The target is a tail assembly chaperone from an unclassified Caudoviricetes virus: MTKDIKKLTLDELKKQDERLDKQFDAYISIGDDVYEVKIDEVFRTSKQGKVLDDMIAFFQEGGKRLELLELATPYTSLLLIKHFTDLEIPDDFDDAIAHLQSLIDLGVFEAILNELPEKEVVKTYDKLRDVLNEMTNRFEIAQAEADLVAEQLENEVVKKMFVDGEIETDKQE

The starting nanobody, numbered sequentially along its chain: QVQLQESGGGLVQPGGSLRLSCAASGSNGIIFDVGWYRQPPGKQREWVATILIFGITKYADSVKGRFAISRDNAKNTVYLQMNDLKPEDTAVYYCNAKLVSRESWGQGTQVTVSS

Folding the sequences together gives this model.
């Protein structure tokens, strides 16, 4: 095996970068209709960073609504579809969740996931694991602290109701 | 498409420990939520523990502090470490892989805790 040693010119760098844009076609059926979805052959590190950014935002929403943490796994898979295929996924979180439900009900979600390049999926999860595990640990600690503070705040509200009267407790600013 | 195989059940004395394994195949690299459920004799199947992506874990109150769920991604296997076992933990234990509405179940493994 012989490898040529080349100079990494700006032109050669651009050529190599353009190879990262290659996609392949996948075909998805809904009833008798067939749809084309284009899927990245290689998952760019910069797009993996966008998946991370979206997961960070997701965990921030999860701190406000704990029931959303049960969606962490399917939402991560939806983000693979969002960033590594040409299927349109809304940027707004609530819209994306509603879209996810439609994709599931139509059988499209699993069909697309089965077409993703397995090695690139595994690499993406590996790159995200340590950061998201750390955020998950910090989130659990912050949630426990918030629950303790909320309990203390409720006690302070009760004390003030006996002394000062009613305090509005449904505003969190 | 995801196929699950449980192992590690058996007979154990009260206060003992067992480690259940749930090996998955056919996932195409996609990470699923994996849970353990159990069905005690003559009772309905009940949830025990779940592990989500990135190490998020949840436990039923009856097993908190005694059971620990974990995932080994390299082996595509989820474990349930059961410590301080009690006779009421006697059940057939099932693992379940879930991605929203799509579920796969294992065949179950018997755990018997008796003096």
């Amino acid at each position: 095996m012989t490898k040529d040693i080349k100079k990494l010119t700006l032109d050669e760098l651009k050529k190599q970068d353009e190879r990262l844009d290659k996609q392949f076609d996948a075909y998805i059926s809904i009833g008798d209709d067939v749809y084309e979805v284009k899927i990245d052959e290689v998952f760019r590190t910069s797009k993996q960073g966008k998946v991370l950014d979206d997961m960070i935002a997701f965990f921030q929403e999860g701190g406000k609504r704990l029931e959303l943490l049960e969606l962490a796994t399917p939402y991560t898979s939806l983000l693979l579809i969002k960033h590594f295929t040409d299927l349109e996924i809304p940027d707004d979180f609530d819209d994306a969740i509603a879209h996810l439900q439609s994709l599931i009900d139509l059988g499209v979600f699993e069909a697309i996931l089965n077409e993703l390049p397995e090695k690139e999926v595994v690499k993406t999860y590996d790159k995200l694991r340590d950061v998201l595990n750390e955020m998950t640990n910090r989130f659990e600690i912050a949630q426990a602290e918030a629950d303790l503070v909320a309990e203390q705040l409720e006690n302070e509200v009760v004390k003030k109701m006996f002394v000062d009267g009613e305090i509005e407790t449904d505003k969190q600013e | 498409q995801v196929q699950l195989q449980e192992s590690g059940g058996g007979l154990v004395q009260p206060g003992g420990s067992l480690r259940l394994s749930c090996a998955a195949s056919g996932s195409n690299g996609i990470i699923f939520d994996v849970g353990w459920y159990r069905q005690p004799p003559g009772k309905q199947r009940e949830w025990v523990a779940t592990i989500l992506i990135f190490g998020i874990t949840k436990y039923a109150d009856s097993v908190k502090g005694r059971f620990a769920i974990s995932r080994d991604n390299a082996k595509n296997t989820v474990y349930l470490q059961m410590n301080d076992l009690k006779p009421e933990d006697t059940a057939v234990y099932y693992c379940n892989a879930k991605l929203v509405s799509r579920e796969s179940w294992g065949q179950g493994t018997q755990v018997t805790v008796s003096s």

All structures and binding outcomes here are predictions from modeled interfaces, and none was measured.

## F32Y/I53T

In the F32Y/I53T mutant, the predicted interaction with the target was strengthened. In CDR1, Y32 only grazed target T73, as the phenylalanine had. In CDR2, the smaller T53 gave up target T76 and Y125 but kept its contacts with A72 and T73, including a backbone hydrogen bond to T73. Binder F54 now reached Y125, and binder T57 formed hydrogen bonds to target E140. The gain may have come from these neighbors settling differently, though neither mutation could be credited alone. This mutant became the parent sequence.

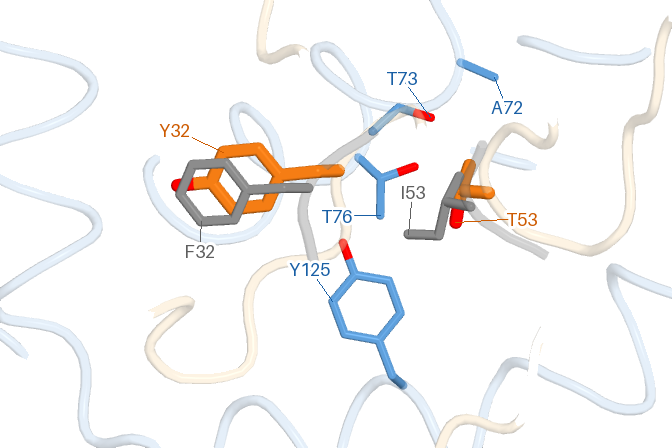
I53T and F32Y near target A72, T73, T76 and Y125, with old side chains in gray, new ones in orange and target residues in blue. These views use one predicted model apiece and draw its polar contacts as dashes; a bond that most other predictions lack is treated as absent in the text.

## G55Y/L99H/R102E

With G55Y/L99H/R102E installed, the nanobody was predicted to be a far inferior binder, and it could not be placed reliably on the target. In the parent, CDR3 had laid L99 against target P74 and F109 and paired R102 with target E110, while G55 in CDR2 had made only glancing contacts. Reversing the charge opposite E110, making position 99 more polar and adding bulk at 55 were all plausible liabilities. The parent was kept.

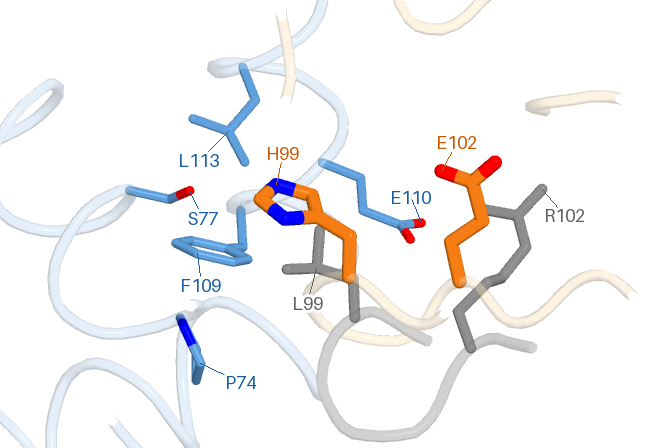
L99H and R102E laid onto the parent's pose, with target P74, S77, F109, E110 and L113.

## I31Y/L99R/S101A

Under I31Y/L99R/S101A, the predicted affinity moved downward, and the parent stayed. In CDR1, Y31 lay against target L113 and V121, where the isoleucine had touched Y125. In CDR3, R99 traded the nonpolar P74 and F109 for a salt bridge to target E110, and A101 lost a faint contact with target I104. The nanobody repositioned, and its N28 lost hydrogen bonds to the target backbone at L113, N114 and L116. The new salt bridge and added nonpolar contacts apparently did not repay these losses.

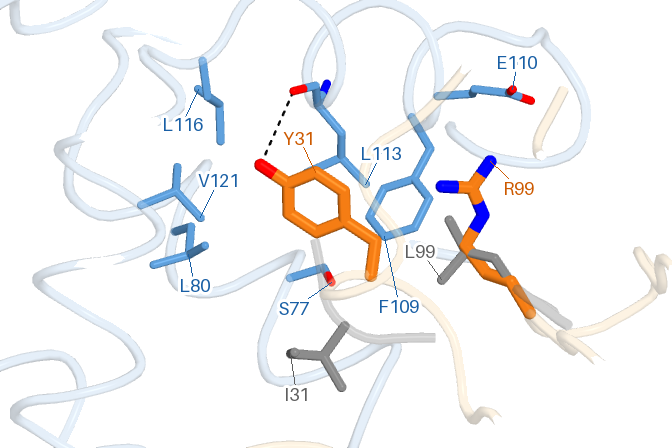
I31Y and L99R with target S77, L80, F109, E110, L113, L116 and V121.

## L52I

Once L52I was introduced, binding was expected to decrease relative to the parent sequence, which was retained. This CDR2 leucine had brushed target L69, E70 and T73, and isoleucine brushed only L69 and T73. The clearer change was nearby, where binder K58 lost its salt bridge to E70. Moving the side-chain branch closer to the backbone may have disturbed that pairing in this background.

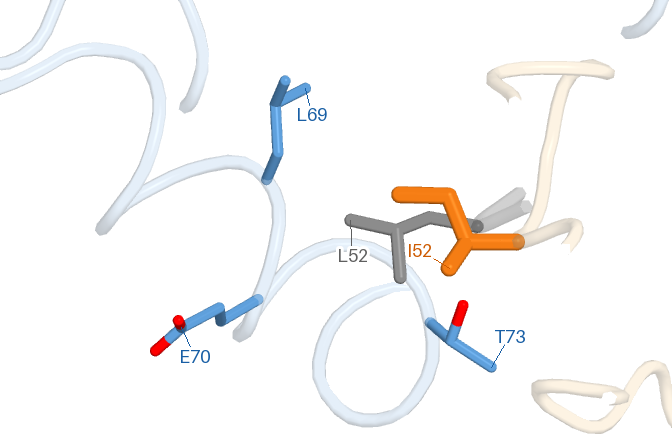
L52I beside target L69, E70 and T73.

## D33V

With D33V, predicted binding weakened sharply, and no dependable model of the complex emerged. D33, in CDR1, had rested against target T73 and hydrogen-bonded to it. Valine is close in size but has no polar side-chain atoms, so the missing hydrogen bond was the likeliest explanation. As the only mutation, it showed how much this position mattered, and the parent kept its aspartate.

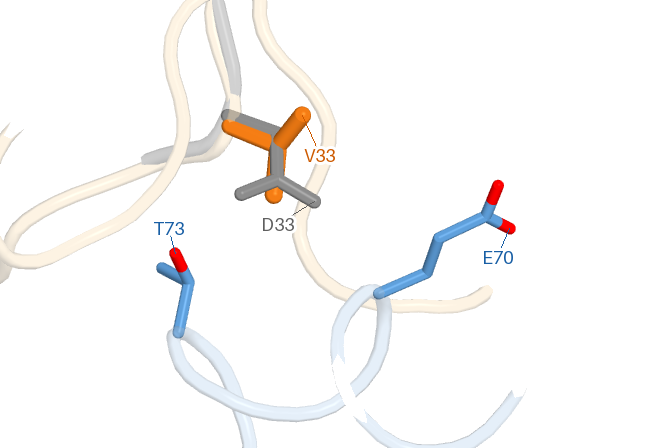
D33V near target E70 and T73.

## I31F/L52I/T53V

In the I31F/L52I/T53V mutant, the modeled interaction was strengthened, making this the new parent. F31 moved from target Y125 to L113 and V121, while binder I30 took up Y125. V53, shaped like threonine but wholly nonpolar, recovered target T76 and Y125 and kept the backbone hydrogen bond to T73. I52 settled against target L69. As the binding mode adjusted, binder N28 exchanged its hydrogen bonds to the target backbone for one to E118, and binder S27 gained one to target N114.

Fuller coverage of the nonpolar surface probably helped. Since L52I alone had been unfavorable, its companions either outweighed it or changed its setting.

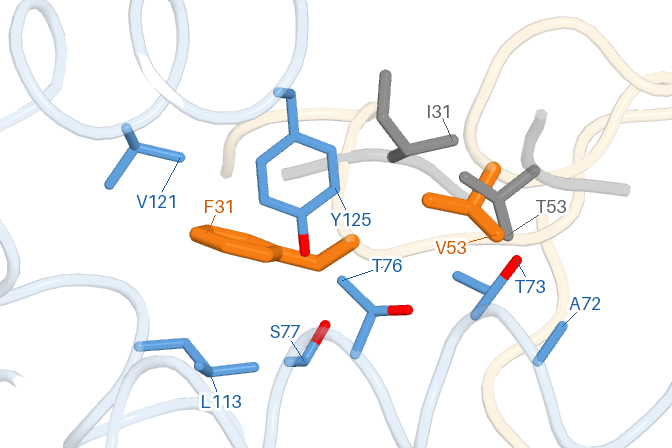
T53V and I31F with target A72, T73, T76, S77, L113, V121 and Y125.

## G26F/F31L/S101Y

With G26F/F31L/S101Y installed, the nanobody was predicted to bind much less well, and the mutations were dropped. In CDR1, F26 merely skimmed target N114, as glycine had, and L31 kept L113 and V121 while adding L80. In CDR3, Y101 gained target I104. Binder N28 regained hydrogen bonds to the target backbone, but three others disappeared: binder S27 to N114, N28 to E118 and Y32 to E110. Those losses may have mattered, although this mixed exchange did not explain so large a fall.

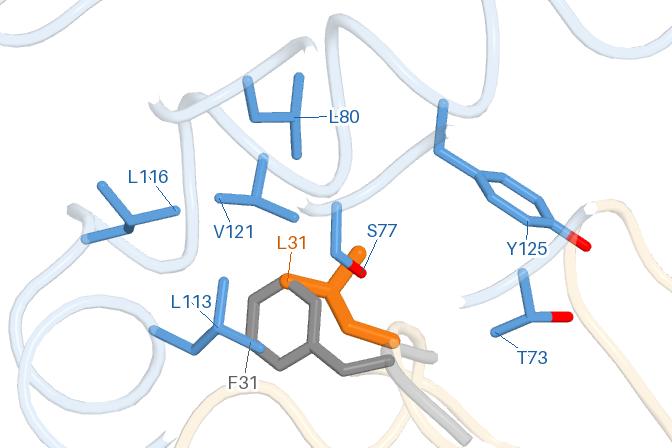
F31L among target T73, S77, L80, L113, L116, V121 and Y125.

## G29L/I30V/K98G

Under G29L/I30V/K98G, the computed affinity moved upward, and all three mutations were carried forward. In CDR1, V30 held the contact with target Y125 that isoleucine had made. Neither position 29 in the same loop nor 98 in CDR3 touched the target consistently, before or after. The contacts therefore did not explain the gain, which might have reflected altered loop shape or flexibility.

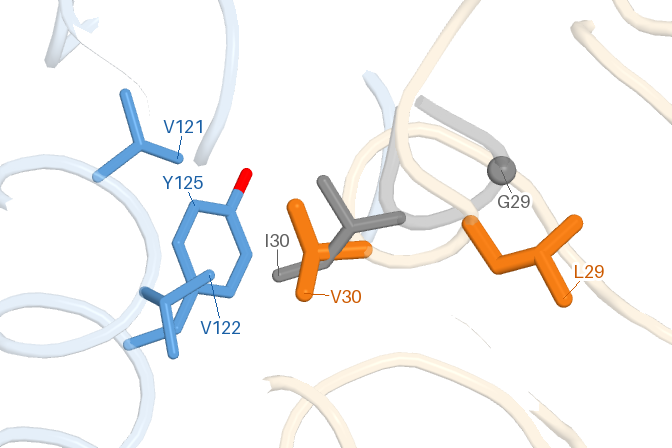
I30V and G29L near target V121, V122 and Y125.

## F31T/G55H/I56T

Once F31T/G55H/I56T was introduced, binding was expected to fall far below that of the parent, and the nanobody found no convincing position on the target. F31 had by now spanned target L113, V121 and Y125, a hydrophobic patch that a small, polar threonine could hardly cover. CDR2 positions 55 and 56 had made no lasting contact, so F31T was the obvious suspect, though replacing the glycine could also have strained its loop. The parent was unchanged.

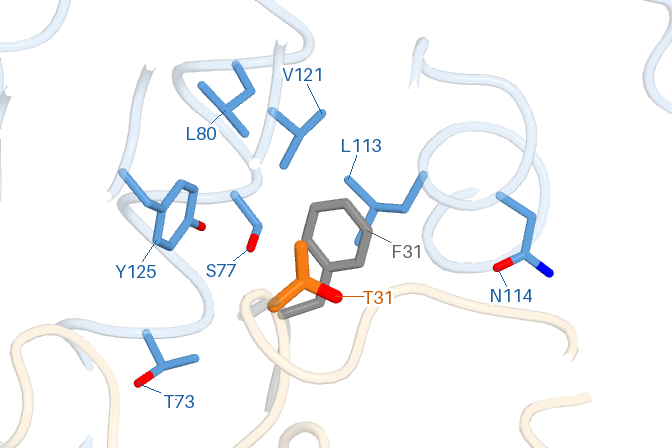
F31T with target T73, S77, L80, L113, N114, V121 and Y125.

## Y32F/D33M

With Y32F/D33M, predicted binding weakened, and the parent was retained. Each mutation removed a hydrogen bond from CDR1. Without its hydroxyl, F32 no longer bonded to target E110 and only brushed it, while M33 lay against target E70 instead of bonding to T73. Binder R102 also lost its salt bridge to E110. Together with D33V, this suggested that the target favored polar partners along this stretch.

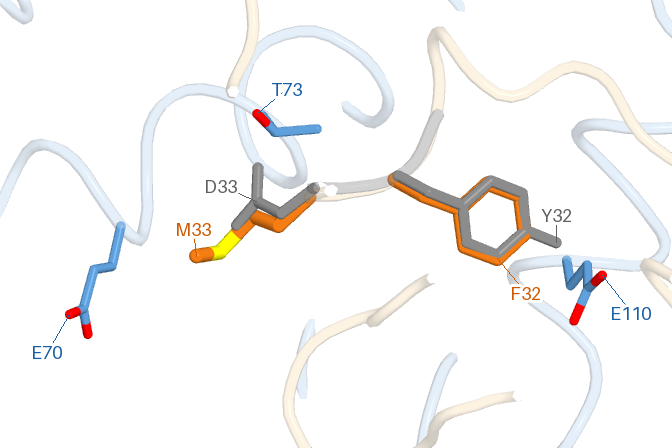
Y32F and D33M near target E70, T73 and E110.

## F31L/I56V/K58D

In the F31L/I56V/K58D mutant, the predicted interaction was greatly weakened, so the parent stood. L31 kept target Y125 but let go of L113 and V121, consistent with leucine covering less surface than an aromatic ring. CDR2 positions 56 and 58 made no persistent contact in either form. Still, K58 had paired with target E70 earlier, and an aspartate near that acid may have added a penalty.

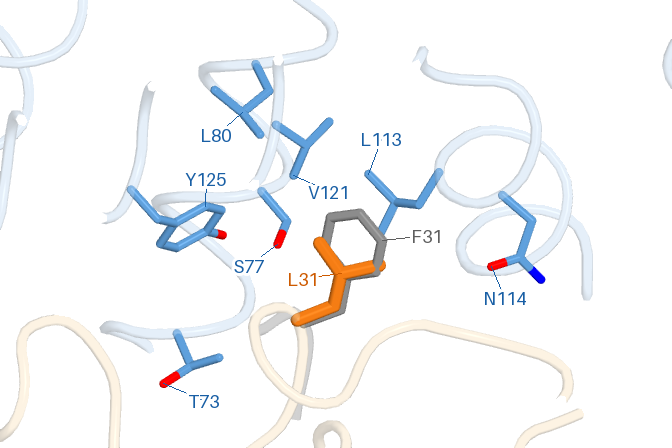
F31L beside target T73, S77, L80, L113, N114, V121 and Y125.

## F54Y/L99R

With F54Y/L99R installed, the nanobody was predicted to be a much poorer binder, with no credible docking arrangement, and both mutations were discarded. F54 in CDR2 had nestled among target M55, F59, T76, L128, R129 and L132, a largely hydrophobic pocket where an added hydroxyl could be costly to bury. L99 had lain against target F109 and E110. Arginine there had already appeared in a weaker mutant, so the tyrosine could not be blamed alone.

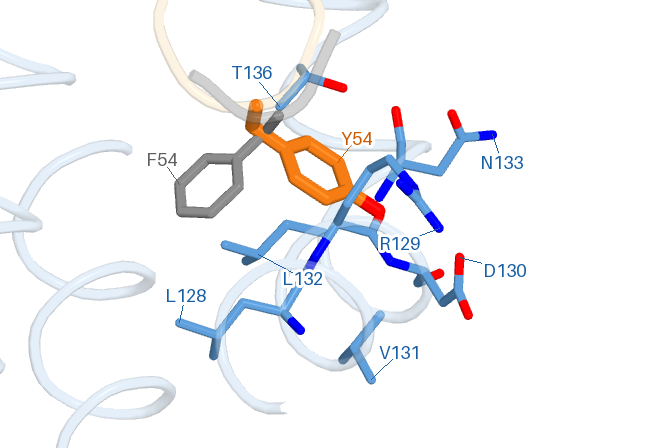
F54Y laid onto the parent's pose, with target L128, R129, D130, V131, L132, N133 and T136.

## N28D/G55N

Under N28D/G55N, the predicted affinity moved downward, leaving the parent in place. N28 in CDR1 had hydrogen-bonded to target E118, whereas D28 brought a negative charge up against that glutamate. N55 in CDR2 gained a contact with target R129, and the nanobody sat somewhat differently. Repulsion between the two acids was the simplest reading, though G55N may have contributed.

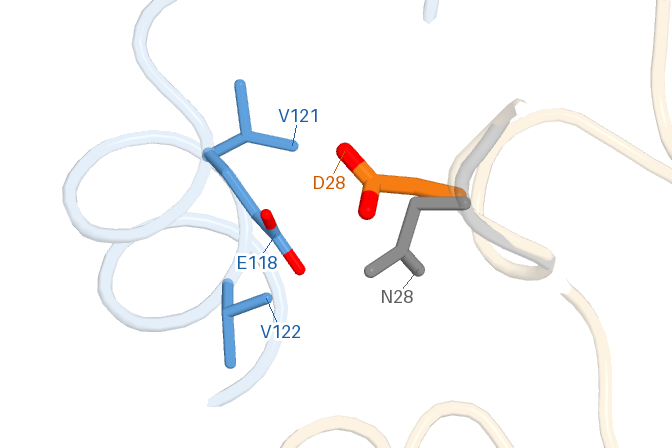
N28D near target E118, V121 and V122.

## S27R/I52T

Once S27R/I52T was introduced, binding was expected to decrease steeply, and the complex could not be modeled with confidence. The small S27 in CDR1 had hydrogen-bonded to target N114, a geometry that a long arginine might not reproduce. I52 had made only light contact with target L69 and T73, so any harm from threonine may have come through the shape of CDR2. Neither mutation was kept.

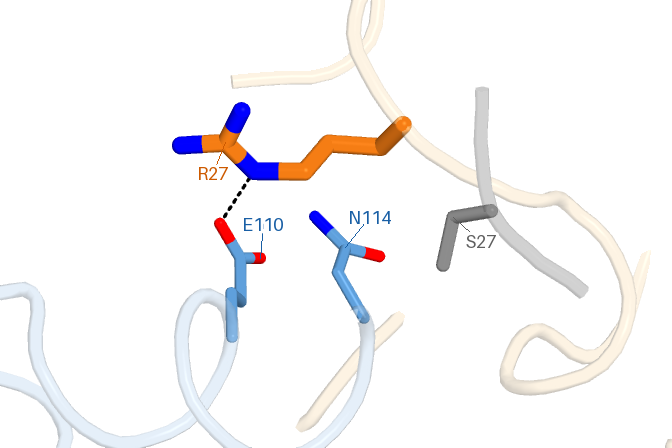
S27R near target E110 and N114.

## N28L

With N28L, predicted binding improved, and this mutant became the parent sequence. Leucine gave up the hydrogen bond to target E118 and instead lay against both that residue and V121. Binder N73, in the framework, lost a contact with target V122. Since the mutation came alone, the gain belonged to position 28, probably because extending the nonpolar contact to V121 was worth more than a hydrogen bond for which water could compete.

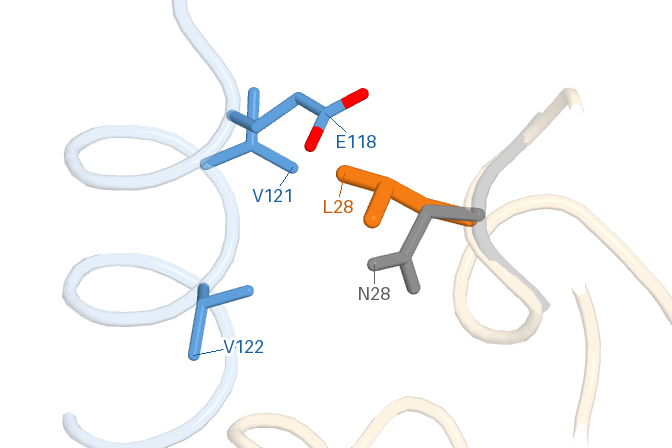
N28L with target E118, V121 and V122.

## I52T/L99P

In the I52T/L99P mutant, the modeled interaction was severely weakened, and the parent was kept. P99 touched target T73 instead of the P74, F109 and E110 that leucine had covered, and T52 lost the faint contacts of isoleucine. The nanobody shifted, and its V53 lost target A72, T76 and the backbone hydrogen bond to T73. Proline may have distorted CDR3, or threonine may have unsettled CDR2.

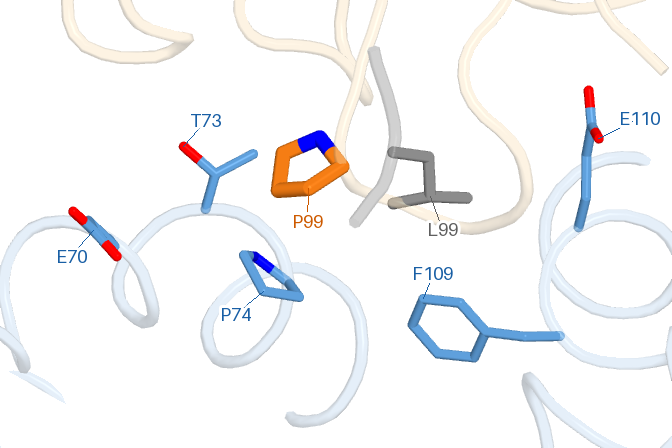
L99P near target E70, T73, P74, F109 and E110.

## V30M/V53N/F54N

With V30M/V53N/F54N installed, the nanobody was predicted to be a far weaker binder and had no well-defined placement on the target. V30 had rested on target Y125, V53 against A72, T73, T76 and Y125, and F54 in the hydrophobic pocket. Two adjacent asparagines would have stripped much of the nonpolar surface from CDR2, a likelier cause than the still hydrophobic M30. These mutations were not carried forward.

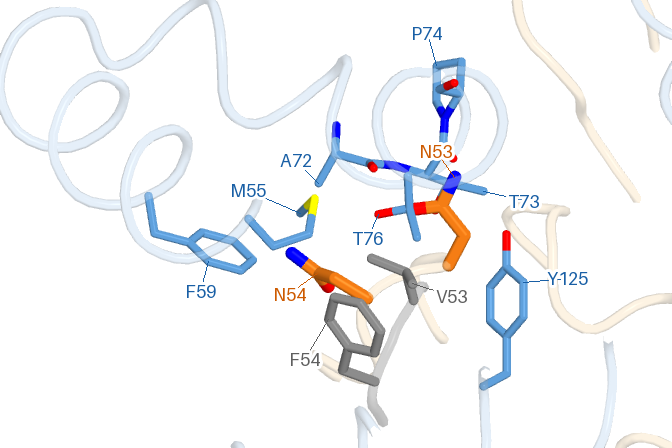
F54N and V53N laid onto the parent's pose, with target M55, F59, A72, T73, P74, T76 and Y125.

## What the predictions favored

The best design overall was the N28L mutant, which had a confidently modeled interface and was predicted to bind far better than the start. It carried N28L/G29L/I30V/I31F/F32Y/L52I/I53V/K98G: QVQLQESGGGLVQPGGSLRLSCAASGSLLVFYDVGWYRQPPGKQREWVATIIVFGITKYADSVKGRFAISRDNAKNTVYLQMNDLKPEDTAVYYCNAGLVSRESWGQGTQVTVSS

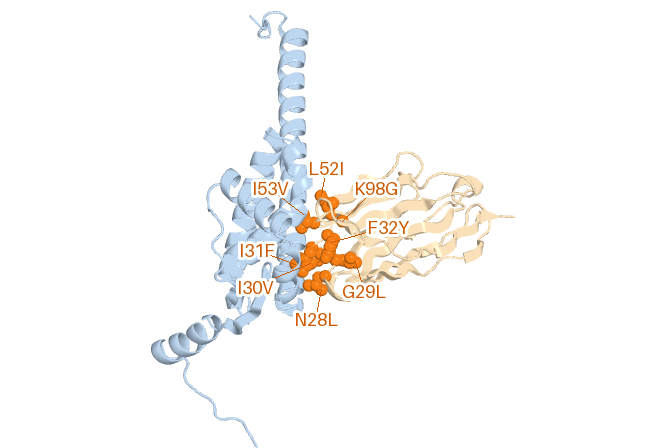
The final complex, with the target in pale blue, the binder in pale orange and side chains that differ from the start as orange spheres.

The predictions favored hydrophobic coverage of a mostly helical target surface. In CDR2, that meant phenylalanine at 54, in the pocket lined by target M55, F59, L128 and L132, and a compact valine at 53, with its backbone bonded to target T73. In CDR1, leucine at 28, valine at 30 and phenylalanine at 31 together covered target L113, V121 and Y125. In CDR3, L99 and V100 covered target P74, I104 and F109.

Around these, the models favored a few specific polar partners: binder D33 for target T73, Y32 and R102 for target E110, and S27 for target N114. Framework N73 added a hydrogen bond to target D126.

The predictions argued against nonpolar replacements for binder D33, acids facing target E110 or E118, polar side chains at 54, and leucine or threonine in place of F31. Every mutant that replaced G55 or L99, or put threonine at 52, also fared worse. Only D33V, L52I and N28L were tested alone, so the other preferences remained inferences from combined mutations.